The target was a DUF3783 domain-containing protein from Thermococcaceae, possibly represented here by a single domain. Its binding site spanned helices, strands and a threonine-rich loop, with acidic side chains beside hydrophobic patches.

Target sequence: MGKILLIGFSREEYKELKQLLKHELVCVPEYCKDWTVGSIVERKNLEGRCDWHLRKFIIMHNLTNEEIKNVIKLVKPRFKDVIFATTTPTSLTWRLEDLLQELIREDEYFKRRRFAKGPFLDIKF

Starting antibody Fv: VH: QVQLVQSGAEVKKPGASVKVSCKASGYTFTNGLMNWMRQAPGQGLEWMGWIILDIATPTYADKFQGRVTFTLDTSISTAYMELSRLRSDDTAVYYCARFVLDPKTLEFTSIWGQGTLVTVSS VL: DVVMTQSPLSLPVTLGQPASISCRSSQSFIQLNGKQYLHWYLQKPGQSPQLLIYEISNRASGVPDRFSGSGSGTDFTLKISRVEAEDVGVYYCMQMLWNGATFGQGTKLEIK

Here is the predicted structure of the unmutated complex.
């Protein structure tokens, strides 16, 4: 069953996302930053706040391409500067903090190239 | 410099099970995916599944679902693949391989065991 | 499930000449950042497979620069600019997805 990991969202924003999205939402607490992403997606109960990061992340695990498109379509108009990602075989083995750093690095790279290429990375099938 | 050393060749009868071991040489059983592949004589590589080393969570290829089990014994840095209800077309060389994408350098590495021949014959 | 199709399956090549191997995926699943985990392996006779190219175009450590990879979407290519005797073996493409991996059928490269 698909899961959506949330980092950088307040309690109120989390509640808004719960009403907006049908998938299981996981508010990832700060104590998970040294956990592997795989252990986070497999954990049944996580408790705590996920607003411990300045950036907003939505990390999608085990969603179909159509579901991914729909999540982005629903969330992007409501929340500014969200970094969207999917889990991969390799990122599942990474510590969360290492994944977040790579996602920030990639986001900054694409923002710099925007003047040369155009606006946004598309989902490709 | 991690090396993967697999258990020796086995001869089995149809209906039996086989358990292949894959021991990492070194001092720690690190993060990554332990993959299992097989290669029938004269045939190509076939992915059987992987296990996430940190949490011992397996994923099995559909073809092997219900017949294969991956386990770990982290105390001796060893992964296991057990295939049950063997058939003659399960005769193959079985490989373990550890896949790692380094989060700092973004370099992908794969380290393969030497292979284990399993022969299934009456 | 994803099917990976290689072409050709048998590739006789004259020493010193170029070689090209094609790999096509039945479907594409790309990370939102555009990355695809498409890798190329060489299995020399009697050996375990060894990594040549990872993520479409990155050469693995120690791999000569005569090997290059390219492609996007569902179509990928491995090229050898000048084939040497040590390049004999079976070449496999492999795609990793979040829920598994798939190998192509293999391409056997032989010296004419």
């Amino acid at each position: 069953m698909g899961k959506i990991l949330l980092i950088g969202f307040s309690r109120e924003e989390y509640k808004e996302l719960k009403q907006l999205l049908k998938h299981e939402l996981v508010c990832v607490p700060e104590y998970c930053k040294d956990w592997t992403v795989g252990s986070i997606v497999e954990r049944k109960n996580l408790e705590g706040r996920c607003d411990w990061h300045l950036r907003k992340f939505i990390i999608m695990h085990n969603l179909t391409n159509e579901e991914i498109k729909n999540v982005i379509k629903l969330v992007k108009p409501r929340f500014k500067d969200v970094i969207f990602a999917t889990t991969t075989p390799t990122s599942l083995t990474w510590r969360l903090e290492d994944l977040l750093q790579e996602l920030i690095r990639e986001d900054e790279y694409f923002k710099r190239r925007r003047f040369a290429k155009g606006p946004f990375l598309d989902i490709k099938f | 410099q991690v090396q993967l050393v697999q258990s020796g060749a086995e001869v089995k009868k149809p209906g039996a099970s086989v358990k292949v071991s894959c021991k990492a040489s070194g001092y720690t059983f690190t993060n990554g995916l332990m993959n299992w592949m097989r290669q029938a004589p004269g045939q190509g590589l076939e992915w059987m599944g992987w296990i996430i080393l940190d949490i011992a969570t397996p994923t099995y290829a559909d073809k092997f679902q219900g017949r294969v089990t991956f386990t770990l014994d982290t105390s001796i840095s060893t992964a296991y693949m057990e295939l049950s209800r063997l058939r003659s077309d399960d005769t193959a060389v079985y490989y373990c391989a550890r896949f790692v994408l380094d989060p700092k350098t973004l370099e992908f590495t794969s380290i393969w065991g030497q292979g284990t021949l399993v022969t299934v014959s009456s | 499930d994803v099917v990976m199709t290689q072409s050709p399956l048998s590739l006789p090549v004259t020493l010193g000449q170029p070689a090209s191997i094609s790999c096509r995926s039945s479907q594409s699943f790309i990370q939102l950042n555009g990355k695809q985990y498409l890798h190329w392996y060489l299995q020399k006779p009697g050996q375990s497979p060894q990594l040549l190219i990872y993520e479409i175009s990155n050469r693995a450590s120690g791999v000569p620069d005569r090997f290059s990879g390219s492609g996007s979407g569902t179509d990928f290519t491995l090229k050898i600019s000048r084939v040497e005797a040590e390049d004999v073996g079976v070449y496999y493409c492999m795609q990793m997805l979040w829920n598994g991996a798939t190998f192509g059928q293999g391409t056997k490269l032989e010296i004419k």

Nothing was measured: the structures were predicted, and every statement about binding was inferred from them. Antibody residues are labelled heavy or light and numbered sequentially along each chain.

## Variant 1: heavy K104→Y

Heavy K104, in CDR-H3, formed a salt bridge with target D98. With tyrosine there, the variant ranked lower than the starting design, which remained the current lead. The model could not place it reliably, so no structural explanation was available.

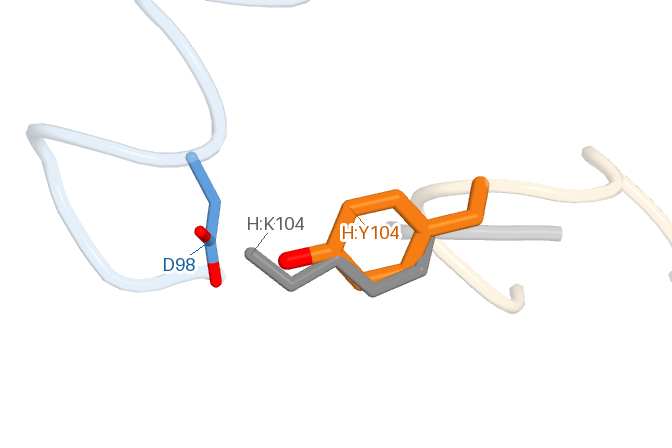
Heavy K104→Y beside target D98, with the old side chain gray, the new one orange and target residues blue. Here and below, any dashes link polar atoms that lie close in one sampled model; a bond that most other predictions lack is treated as absent in the text.

## Variant 2: light N33→L

In CDR-L1, light N33 lay against target E106 and hydrogen-bonded to it. Leucine was predicted to be deleterious and was dropped. The resulting geometry was uncertain, though a nonpolar side chain would plausibly be a poor partner for a carboxylate.

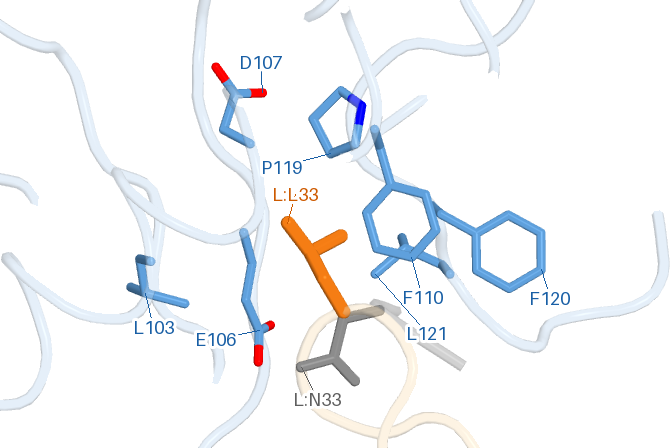
Light N33→L with target residues including L103, E106 and D107.

## Variant 3: heavy L101→K

Heavy L101, in CDR-H3, contacted target T90 and W94 and made a backbone hydrogen bond to W94. The lysine variant ranked far higher and became the current lead.

Lysine preserved those interactions, while heavy L33 lost contact with target P89. Its long hydrocarbon stem can pack much as leucine does, and its charge may have suited the acidic surroundings, but the contacts alone did not explain so large a gain.

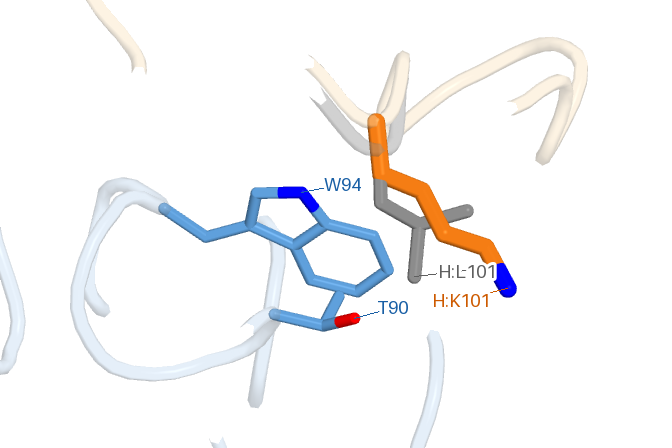
Heavy L101→K against target T90 and W94.

## Variant 4: heavy K104→H

Histidine replaced heavy K104, still salt-bridged to target D98. The mutation was predicted to be neutral and was not kept. Histidine only grazed D98, while heavy D54 gained a hydrogen bond to target S39. Either the salt bridge mattered little or the new bond offset its loss.

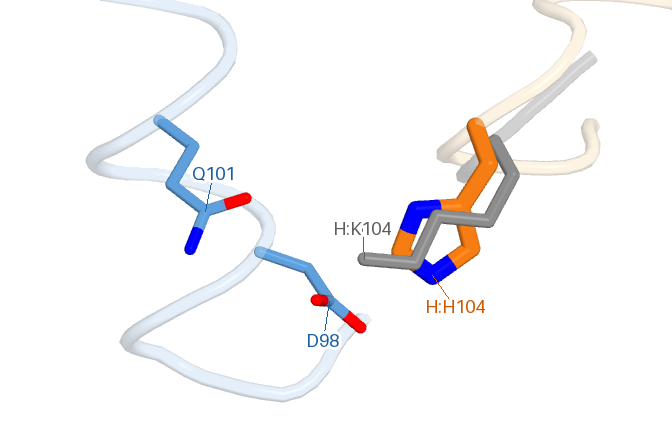
Heavy K104→H near target D98 and Q101.

## Variant 5: heavy T57→K

Heavy T57, in CDR-H2, touched target E42 and hydrogen-bonded to it. Lysine was predicted to be beneficial, and joined heavy K101 in the current lead.

It still rested against E42 but now formed a salt bridge, suggesting that a complementary charge served better than a hydroxyl. Light I30 also gained packing and a backbone hydrogen bond with target N65, and light K35 a salt bridge with target E102, although light Q31 lost its hydrogen bond to target T86.

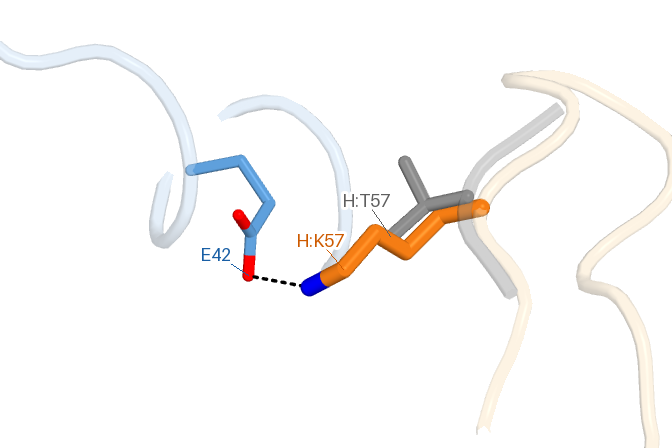
Heavy T57→K beside target E42.

## Variant 6: light L97→N

Light L97, in CDR-L3, made only glancing contact with target P89. Asparagine ranked lower, so leucine stayed. Contact with P89 remained marginal, but light I30 lost its hold on target N65, and light K35 its bridge to target E102. Leucine may therefore have helped position neighbouring CDR-L1.

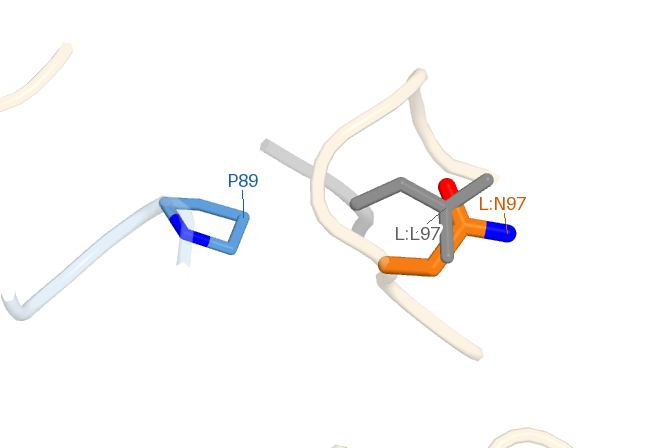
Light L97→N near target P89.

## Variant 7: light W98→I

In CDR-L3, light W98 lay across target H61, N62, T88 and L92. Isoleucine ranked about level with the current lead and was not adopted.

The smaller side chain settled against target T87, T88, P89 and L92. Light Q31 regained its bond to target T86, while the same light I30 and K35 interactions disappeared as in variant 6. Gains and losses may have cancelled.

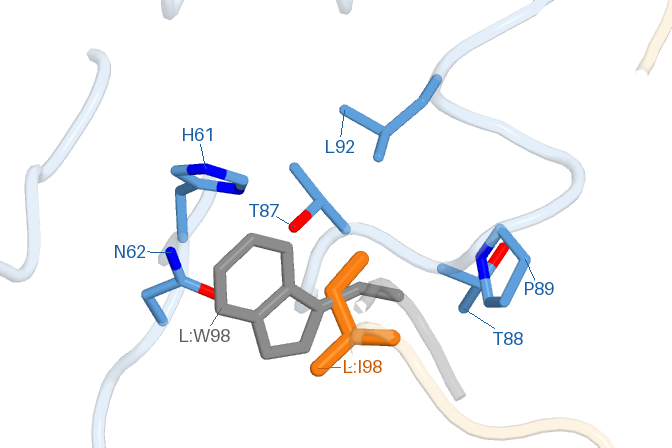
Light W98→I among target H61, N62, T87, T88, P89 and L92.

## Variant 8: light E55→L

Light E55, in CDR-L2, scarcely reached target T90. Mutation to leucine was predicted to be deleterious, and glutamate was retained. Leucine found no consistent target partner, although T90 gained packing from heavy F108 and a hydrogen bond from light Y37. These changes did not account for the decline.

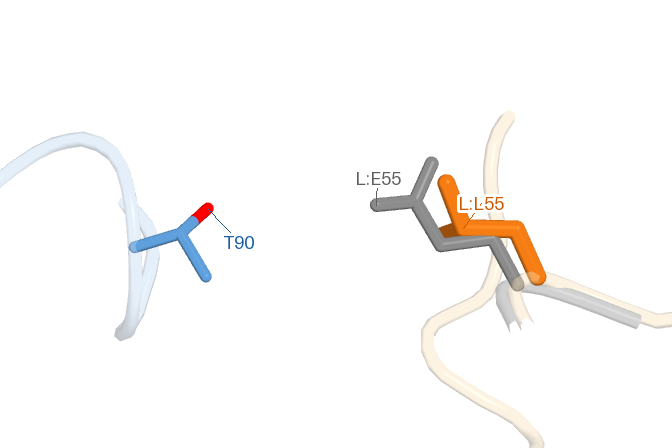
Light E55→L near target T90.

## Variant 9: heavy D54→H

Heavy D54, in CDR-H2, sat against target T36 and hydrogen-bonded to it. The histidine variant ranked far lower and was discarded.

Histidine touched T36 without the bond. Heavy L33 and I52 gained packing, but light I30 and Y37 lost hydrogen bonds to target N65 and T88, respectively, and Y37 left target P89. The bulkier ring may have shifted the whole Fv.

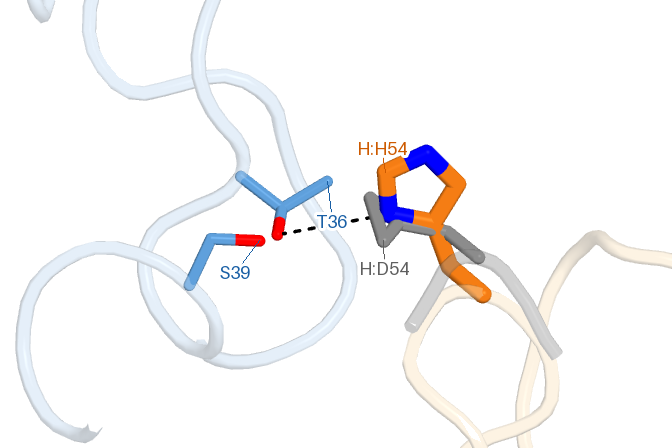
Heavy D54→H with target T36 and S39.

## Variant 10: heavy K104→Y

Tyrosine was tried again at heavy K104, which by now had no persistent target contact. It ranked lower, leaving the current lead unchanged. Tyrosine found no stable partner either. Since histidine had been tolerated, lost charge seemed an insufficient explanation, and the contacts offered no other.

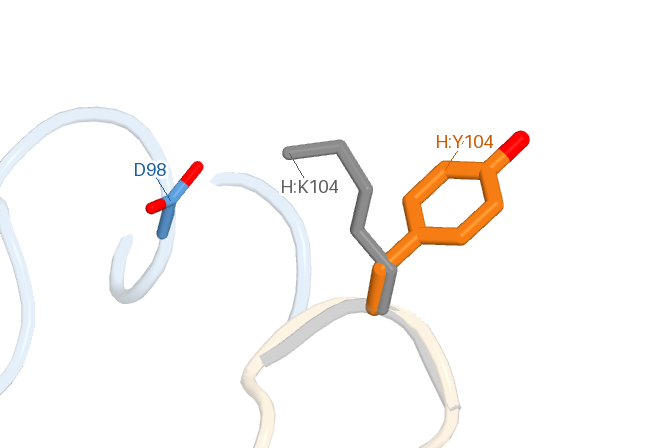
Heavy K104→Y shown with target D98.

## Variant 11: heavy D54→N

Heavy D54, still packed and hydrogen-bonded against target T36, was exchanged for similarly sized asparagine. This was predicted to be deleterious, so aspartate stayed.

Asparagine bonded to T36 and the backbone of target L92, but no longer packed against T36. Light I30 lost its interactions with target N65, and light Y37 its bond to target T88. Together with the histidine result, this suggested that aspartate's charge or bonding geometry helped orient the antibody.

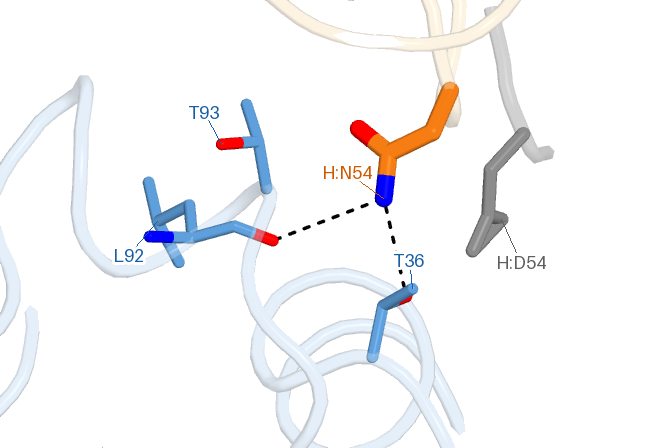
Heavy D54→N with target T36, L92 and T93.

## Variant 12: light Y37→L

Light Y37, in CDR-L1, covered target T88, P89 and T90 and hydrogen-bonded to T88. Leucine ranked higher and was carried into the current lead.

It touched only P89, but its neighbours rearranged: light Q31 met target T88, light L32 formed a backbone hydrogen bond to target T86, and light N33 reached target A85. Meanwhile, N33 stopped packing against target E106, and light K35 lost its salt bridges to target E102 and E106. The smaller residue may have let CDR-L1 settle closer to the target's strand.

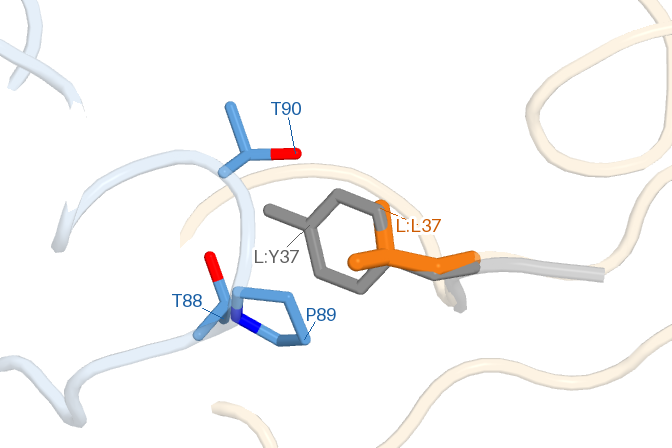
Light Y37→L beside target T88, P89 and T90.

## Variant 13: light W98→F

Light W98 now rested on target N62 alone. Phenylalanine was predicted to be neutral, and tryptophan remained. The N62 contact survived, suggesting that a smaller ring was enough.

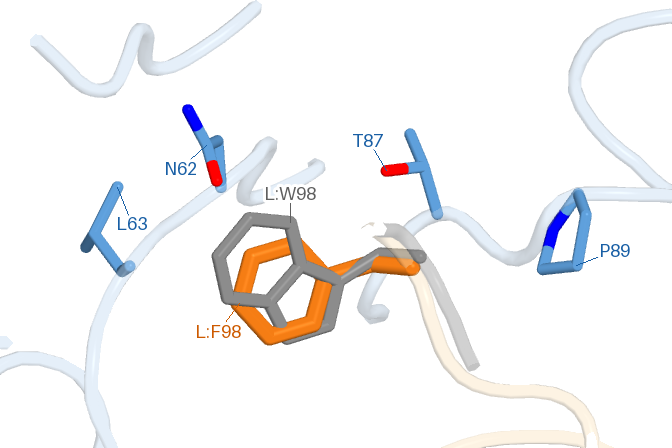
Light W98→F with target N62, L63, T87 and P89.

## Variant 14: light L97→E

Glutamate replaced light L97, which still just brushed target P89. The variant ranked lower and was set aside.

Direct contact stayed minimal, and light W98 gained target T88. Light N33 moved from target A85 back to E106, while light I30 and L32 lost their backbone bonds to the target. As with asparagine, a polar replacement appeared to unsettle CDR-L1.

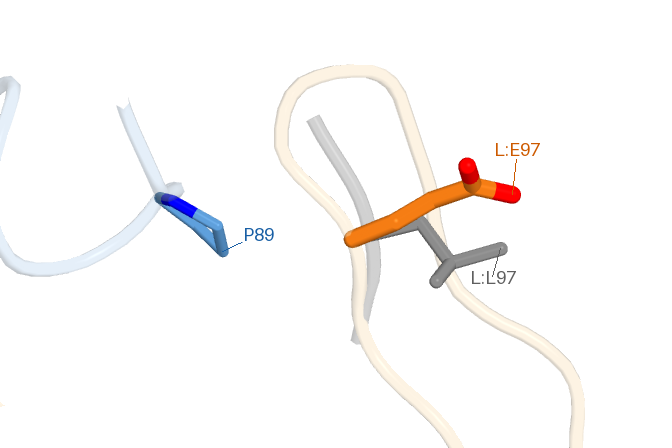
Light L97→E near target P89.

## Variant 15: heavy L106→Y

Heavy L106, in CDR-H3, leaned on target W94 and E102. Tyrosine ranked about the same and was not carried forward. It kept both contacts and added hydrogen bonds to target E102 and R105, which perhaps only repaid the cost of displacing water from these polar groups.

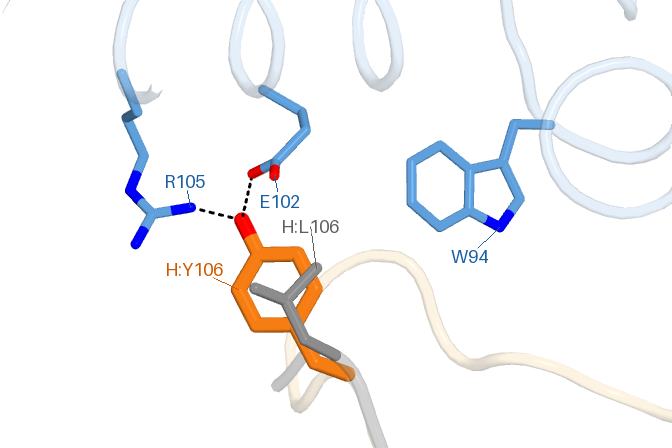
Heavy L106→Y with target W94, E102 and R105.

## The final design

The best design was variant 12, combining heavy L101→K + heavy T57→K + light Y37→L. It ranked far higher than the start, and its interface was predicted with confidence.

Final sequence: VH: QVQLVQSGAEVKKPGASVKVSCKASGYTFTNGLMNWMRQAPGQGLEWMGWIILDIAKPTYADKFQGRVTFTLDTSISTAYMELSRLRSDDTAVYYCARFVKDPKTLEFTSIWGQGTLVTVSS VL: DVVMTQSPLSLPVTLGQPASISCRSSQSFIQLNGKQLLHWYLQKPGQSPQLLIYEISNRASGVPDRFSGSGSGTDFTLKISRVEAEDVGVYYCMQMLWNGATFGQGTKLEIK

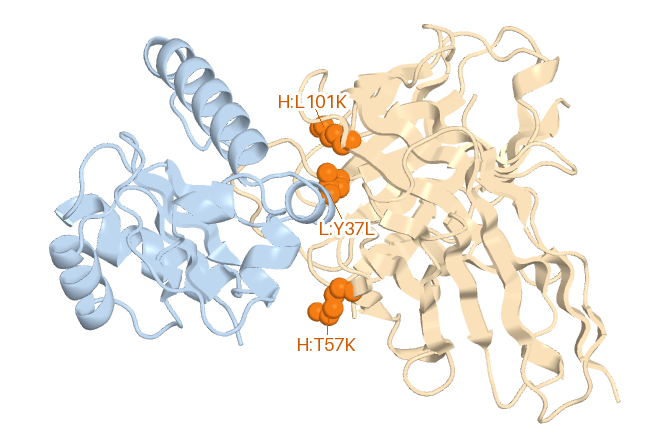
The final complex, with the target pale blue, the antibody pale orange and the mutated side chains as orange spheres.

On the heavy chain, the predictions favored lysine at 101 against target T90 and W94, lysine at 57 paired with target E42, and aspartate at 54 bonded to target T36. On the light chain, they favored leucine over tyrosine at 37, beside target P89. Hydrophobic light I30 and L32 supplied packing around target I68, I72 and F84, along with backbone bonds to target N65 and T86.

Light 98 tolerated isoleucine or phenylalanine, and heavy 106 tolerated tyrosine. The predictions argued against polar residues at light 97, leucine at light 33 or 55, tyrosine at heavy 104, and asparagine or especially histidine at heavy 54.